# Side-chain preferences of an antibody Fv against a plasmid stabilization system family protein

The site considered here, on a plasmid stabilization system family protein, poses a problem of mixed chemistry. Aromatic and aliphatic side chains lie among lysines and carboxylates on a largely helical surface, so a binder must cover nonpolar groups while leaving their charged neighbours either paired or in water.

Target sequence: MSKNNFCLTVQAEQDIKDIWLYIAKGNPKAAEKIANLFEQAFLKLAANPDIGSKREDLTDKPVRFWLVYSYYIIYNPKTKPLQILRVISSYRDIKNNYL

Starting antibody Fv: VH: EVTLKESGPALVKPTQTLTLTCTFSGFSLRTYSYEVGWIRQPPGKALEWLANINFIDVKRYNPSLKNRLTISKDTSKNQVVLTMTNMDPVDTATYYCARALFGFFDVWGQGTMVTVSS VL: DIQMTQSPSSLSASVGDRVTITCLASEDIGIYLAWYQQKPGKAPKLLIYAASVLQSGVPSRFSGSGSGTDYTLTISSLQPEDFATYYCQQHKSLPWTFGGGTKVEIK

Predicted starting complex, target first:
């Protein structure tokens, strides 16, 4: 059995909590769905760290971006376990405000 | 369907170590958002949070009991185990395991009553 | 630790009454408050999370409101099955803490 190969920063955990609760106020079933989509994405990124985009237009930090629905998962592809740094709405200004 | 069930001794003697097992079904700790936690309730009194464990083996304990508690999981058996050392009659309570979601507990086991007496 | 104070500790009401239970947090917990119902000899049941979001399957006569430090659980028309003890719980930060409970007795 392979162990789970990702971890979340404190800020990433808070990001997901805030997103989940925001969605749940309008649609609890949608909140459960997005939480499952995030977890599937984290597992996929842990198995395939290089599939996200570098987005050098947004940051010079060694991170990658993966889109799930309307949210970017921002992660460090070189850590083991894979480090999930942030989960941020794709409609937000990501540059210096969230990294 | 999500269920949790506590198992362990109904009676322990003072100073003994209590070991409780939570067996759950209908969800997996491999799922990011789901944790399992333990909460106790002395007869006629309020609820007290004890410990949580999450998918990635992060363990969190009530600071007032931290040196007495150990939580662990066996994901292949869908089990979470709580160990509490140096039991005392004041620890007499119903012990619940529950599924946590971002700090609130959305599904609870039926609870198991543990009496600590000579 | 964030302390949760419930009031009243108990109340008596008739079927059909509007019932209001208050929970005060010792510091700002935003919307991160849950309400539980517990009947004698049973496990607690989640009613509300995020201060105001009804859990699936909870009757619409239950509602929650508040933010910051002051929170209210309201039962708009008390039913016989609502005889229970109600607990609030903050889910903002560790350690997670519960209120002392409010026992609702039906006259």

All structures and binding effects described here are inferred by computation, and none has been measured. Residues are numbered sequentially along each chain, and those of the binder are marked heavy or light.

In the starting design, heavy CDR-H3 meets target I16, K17 and W20, while the light chain follows the same helical stretch from K17 to K25. Heavy CDR-H1 and CDR-H2 reach target E13, E39 and the strand residues F6 and L8.

## CDR-H1 at target E39

The first design replaces T with S at heavy position 31, where threonine rests against target E39. It scores above the starting design and becomes the running best. Serine forms a hydrogen bond to E39, perhaps because a hydroxyl with no neighbouring methyl group turns more freely toward the carboxylate.

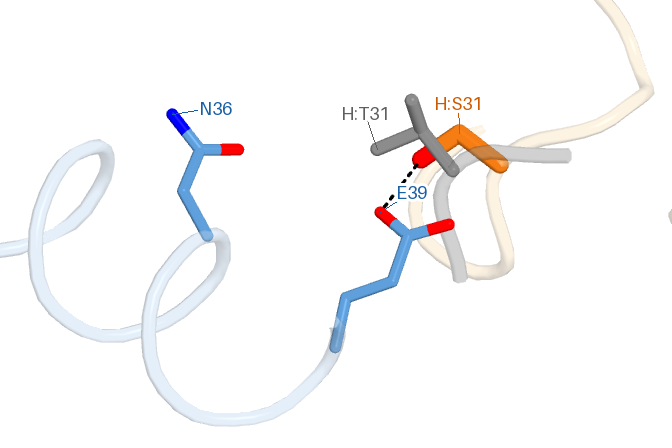
T to S at heavy position 31, with the old side chain in gray, the new one in orange, and target N36 and E39 in blue. Each close-up shows one of several predicted models, with close polar atoms joined by dashes; only those that persist from model to model count as bonds in the text.

## Around target W20 and F6

In CDR-H3, heavy F104 lies against target W20. Replacing F with Y at this position ranks far lower than the running best, and phenylalanine stays. The tyrosine cannot be placed reliably in the model, so contacts offer no explanation, although the cost of burying a hydroxyl is one possibility.

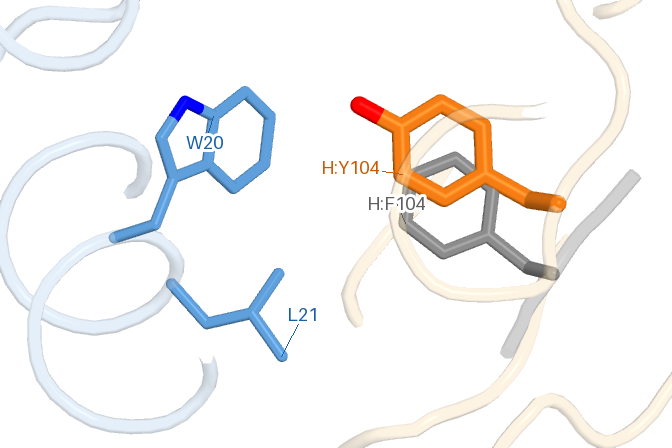
F to Y at heavy position 104, with target W20 and L21.

The replacement Y to W at light position 49 alters a framework residue that touches target W20 and L21. The design comes out behind in the prediction and is set aside. Tryptophan keeps those contacts and extends to target A24 and K25. Elsewhere, CDR-H1 gains hydrogen bonds, but heavy Y32 loses target A35 and heavy F55 loses target F6, suggesting that the larger ring shifts how the whole Fv sits.

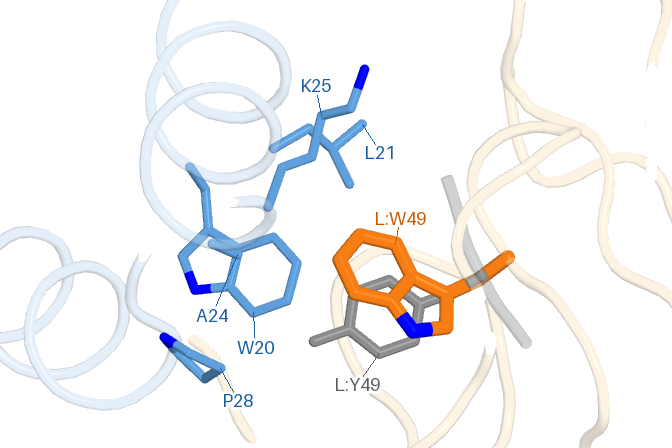
Y to W at light position 49, with target W20, L21, A24, K25 and P28.

Heavy F55, in CDR-H2, meets the ring of target F6. Changing F to M here is predicted to be neutral, leaving the running best as it is. Methionine only grazes target N4, F6 and E39. New contacts elsewhere may compensate, since heavy R30 pairs with target E32 and N36, and heavy S31 reaches target F6.

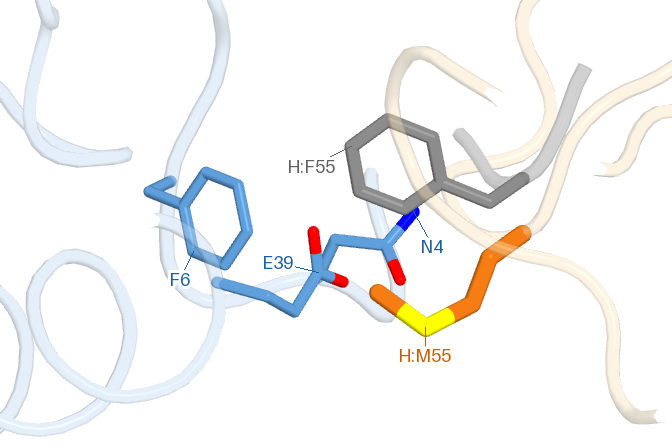
F to M at heavy position 55, with target N4, F6 and E39.

The next design carries L to R at heavy position 101, a CDR-H3 site where leucine leans on target W20. It ranks higher, and the arginine is carried forward. Arginine preserves the W20 contact and adds a salt bridge to target E32, although heavy Y32 no longer rests against target A35. The gain probably comes from a side chain long enough to pass the indole and bring a positive charge to the carboxylate.

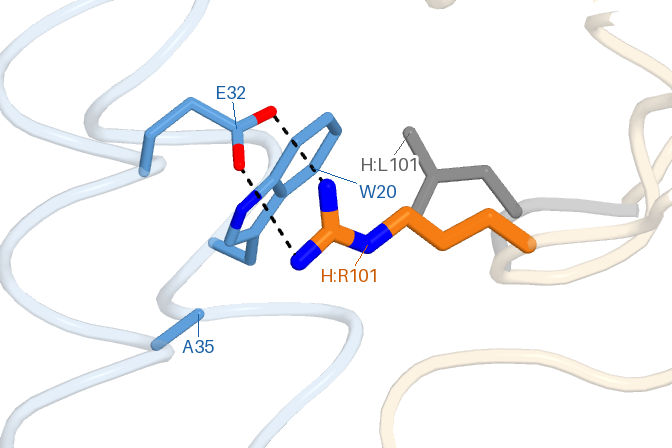
L to R at heavy position 101, with target W20, E32 and A35.

## The target's N-terminal segment and the region of K25

Heavy R30, in CDR-H1, touches target M1 in the running best. With R to D at this position, the design scores about level and is not adopted. Aspartate makes only marginal contact with target E39, and such tolerance of a charge reversal suggests a largely solvated position.

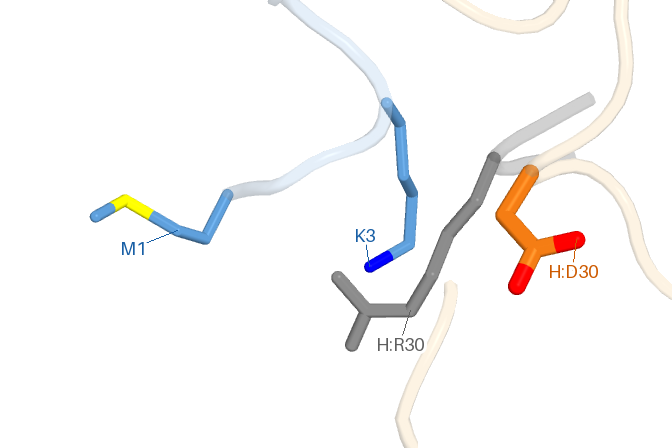
R to D at heavy position 30, with target M1 and K3.

In CDR-L2, V to Y at light position 53 enlarges a side chain that sits against target K25. The replacement is predicted to be strongly deleterious, so valine is retained. Tyrosine contacts target L21 and K25 and hydrogen-bonds to the L21 backbone. Despite some further gains elsewhere, heavy F104 parts from target W20, and hydrogen bonds are lost from light S52 to target K25 and from the light K92 backbone to target K17. Accommodating the ring appears to displace more valuable interactions than it supplies.

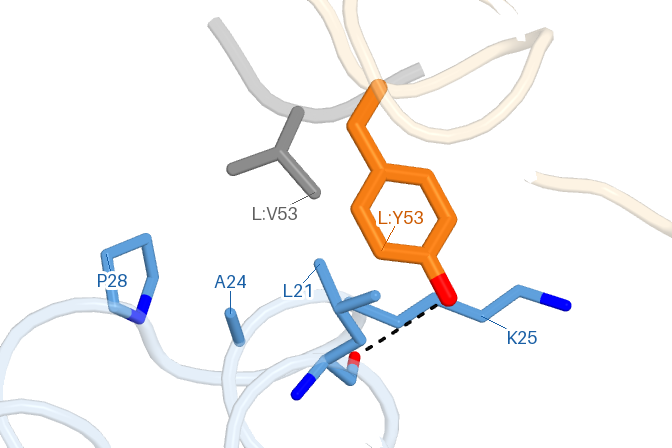
V to Y at light position 53, with target L21, A24, K25 and P28.

Another design changes F to Y at heavy position 55, adding a hydroxyl to the ring beside target F6. It ranks alongside the running best, which keeps phenylalanine. Tyrosine holds the F6 contact and hydrogen-bonds to the backbone of target L8, but heavy I56 loses target C7, and these effects may cancel.

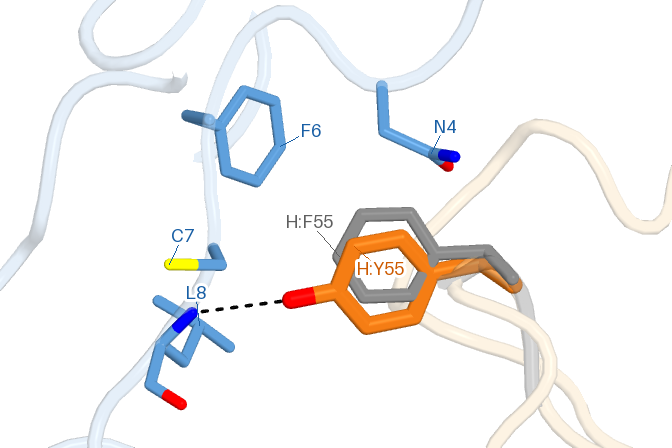
F to Y at heavy position 55, with target N4, F6, C7 and L8.

R to I at heavy position 30 exchanges the arginine next to target M1 for a branched hydrocarbon. The prediction is essentially unchanged, and arginine remains. Isoleucine merely brushes target M1 and E39, while heavy Y32 loses contact with target F6. Since basic, acidic and nonpolar residues fare alike, this position probably contributes little.

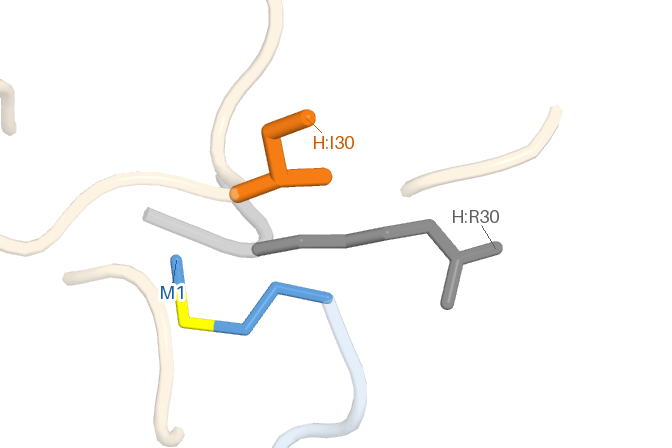
R to I at heavy position 30, with target M1.

## The target helix from E32 to E39

Heavy S33, in CDR-H1, scarcely reaches target E39. The design with S to K at this position scores far above the running best and takes its place. Lysine lies across target A35 and hydrogen-bonds to target N36. Its length likely spans a gap that serine cannot, with the methylene groups covering the alanine and the amino group meeting the amide.

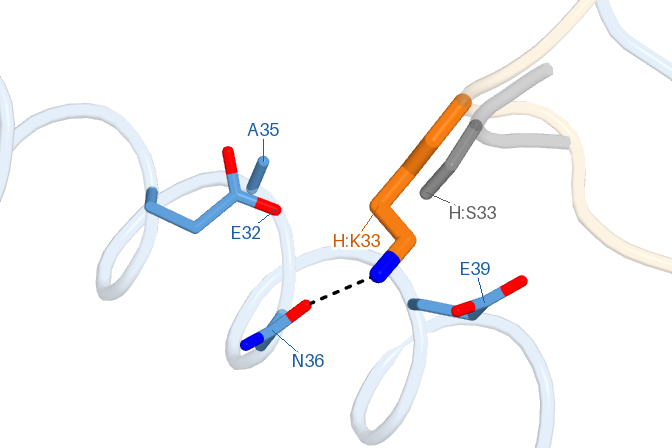
S to K at heavy position 33, with target E32, A35, N36 and E39.

At this stage, heavy R101 engages the target through its salt bridge to E32 alone. Replacing R with V ranks lower, so arginine is kept. Valine restores contact with target W20 but cannot pair with the carboxylate. Together with the earlier leucine, this suggests that charge pairing is worth more here than nonpolar contact by itself.

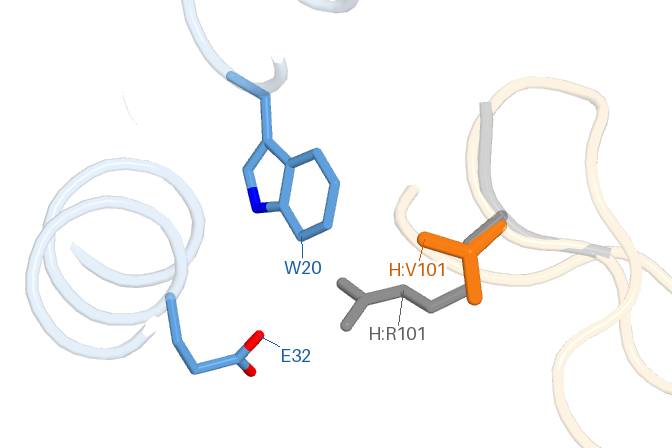
R to V at heavy position 101, with target W20 and E32.

## The light-chain loops along target K17 to K25

In CDR-L1, I to W at light position 31 replaces a residue in contact with target K25. The effect is predicted to be neutral, and the replacement is not kept. Tryptophan covers target Y22 as well as K25, and the contacts do not explain why the added surface brings no benefit.

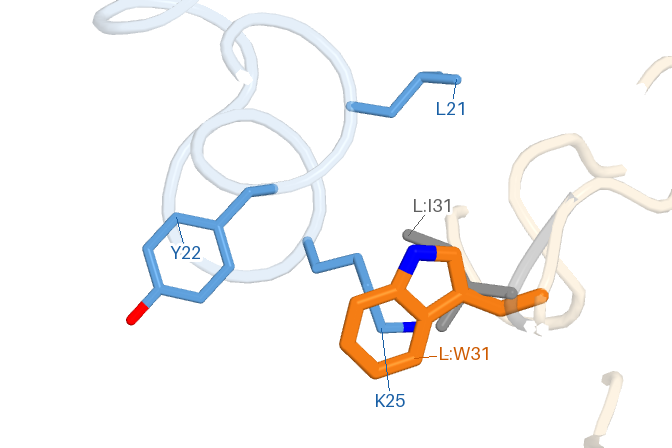
I to W at light position 31, with target L21, Y22 and K25.

The adjacent light Y32 lies against target K17 and L21 and hydrogen-bonds to target D18. A design with Y to R here comes out roughly even, and the running best stands. Arginine keeps the L21 contact and forms a salt bridge with D18. That gain may be offset by its proximity to the like-charged K17 and by the separation of light Y49 from target L21.

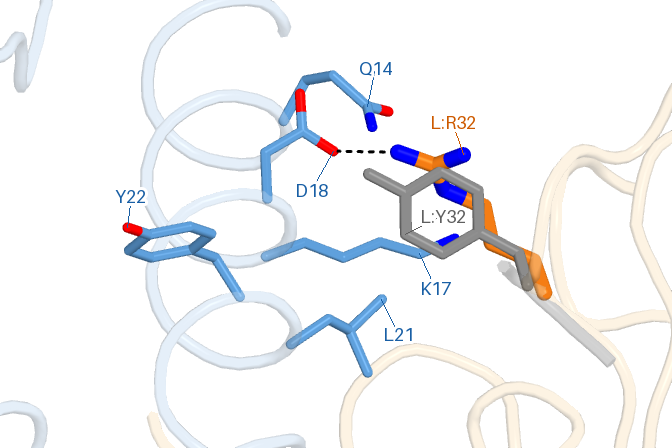
Y to R at light position 32, with target Q14, K17, D18, L21 and Y22.

Y to W at light position 32 substitutes an indole for the same phenol beside target K17, D18 and L21. This design scores below the running best and is dropped. Tryptophan touches the same residues but lacks the hydrogen bond to D18. Tyrosine and arginine both give that carboxylate a polar partner, which plausibly accounts for their advantage.

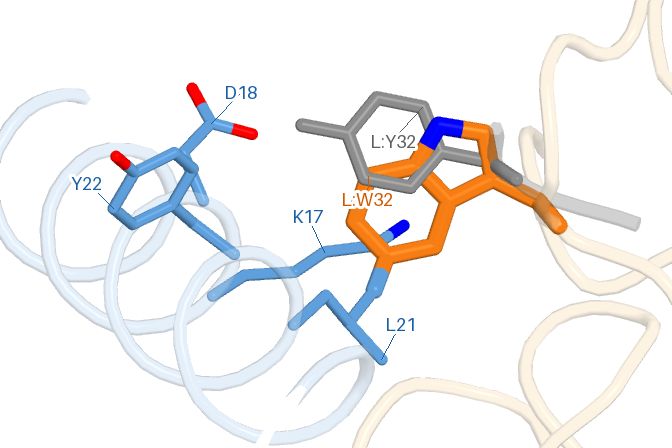
Y to W at light position 32, with target K17, D18, L21 and Y22.

In CDR-L3, S to N at light position 93 changes a residue in faint contact with target K17. The design ranks about the same, and serine stays. Asparagine finds no consistent partner on the target, which suggests a position at the margin of the interface.

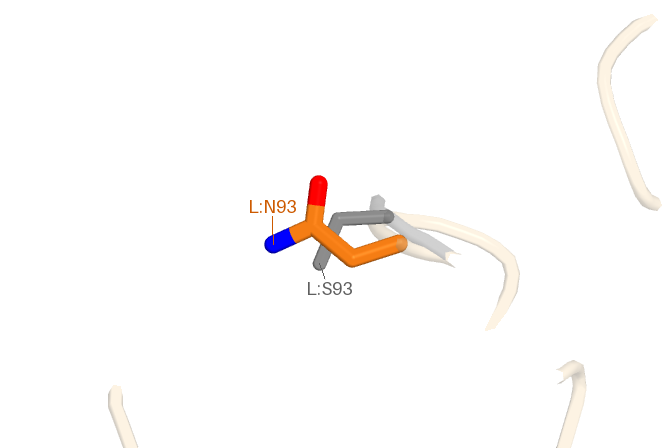
S to N at light position 93, with no target residue near enough to be drawn.

## The interface as a whole

The best design overall combines T to S at heavy position 31, S to K at heavy position 33 and L to R at heavy position 101. It ranks far higher than the starting design, and its interface is predicted with confidence.

Final sequences: VH: EVTLKESGPALVKPTQTLTLTCTFSGFSLRSYKYEVGWIRQPPGKALEWLANINFIDVKRYNPSLKNRLTISKDTSKNQVVLTMTNMDPVDTATYYCARARFGFFDVWGQGTMVTVSS VL: DIQMTQSPSSLSASVGDRVTITCLASEDIGIYLAWYQQKPGKAPKLLIYAASVLQSGVPSRFSGSGSGTDYTLTISSLQPEDFATYYCQQHKSLPWTFGGGTKVEIK

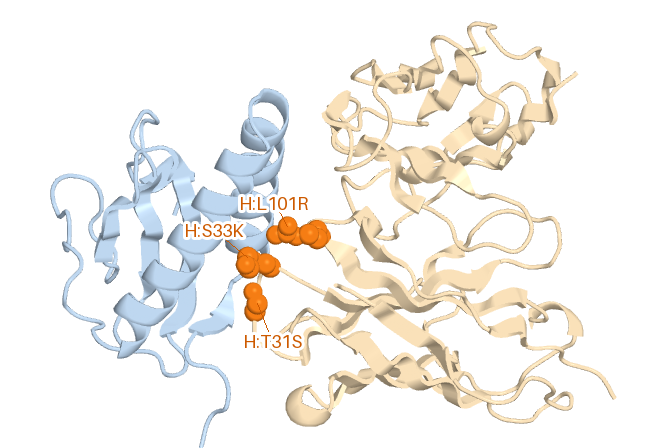
The final complex, with the target in pale blue, the binder in pale orange, and side chains that differ from the start as orange spheres.

The predictions favor an aromatic core bordered by well-matched polar groups. Heavy F102, heavy F104 and light Y49 surround target W20, heavy Y32 spans the target's strand and helices, and heavy F55 covers target F6 and L8, although tyrosine or methionine serves about equally there. Along the target helix from E32 to E39, the preferred residues are a small hydroxyl at heavy 31 for E39, a lysine at heavy 33 for A35 and N36, and an arginine at heavy 101 for E32. Light 32 does best with a polar partner for target D18, while the backbones of light H91 and K92 hold target K17.

Heavy 30, light 31 and light 93 appear indifferent to the replacements tried. The predictions argue against tyrosine at heavy 104, a purely aliphatic residue at heavy 101, and bulkier aromatic side chains at light 32, 49 and 53, where local contact comes with the loss of existing interactions.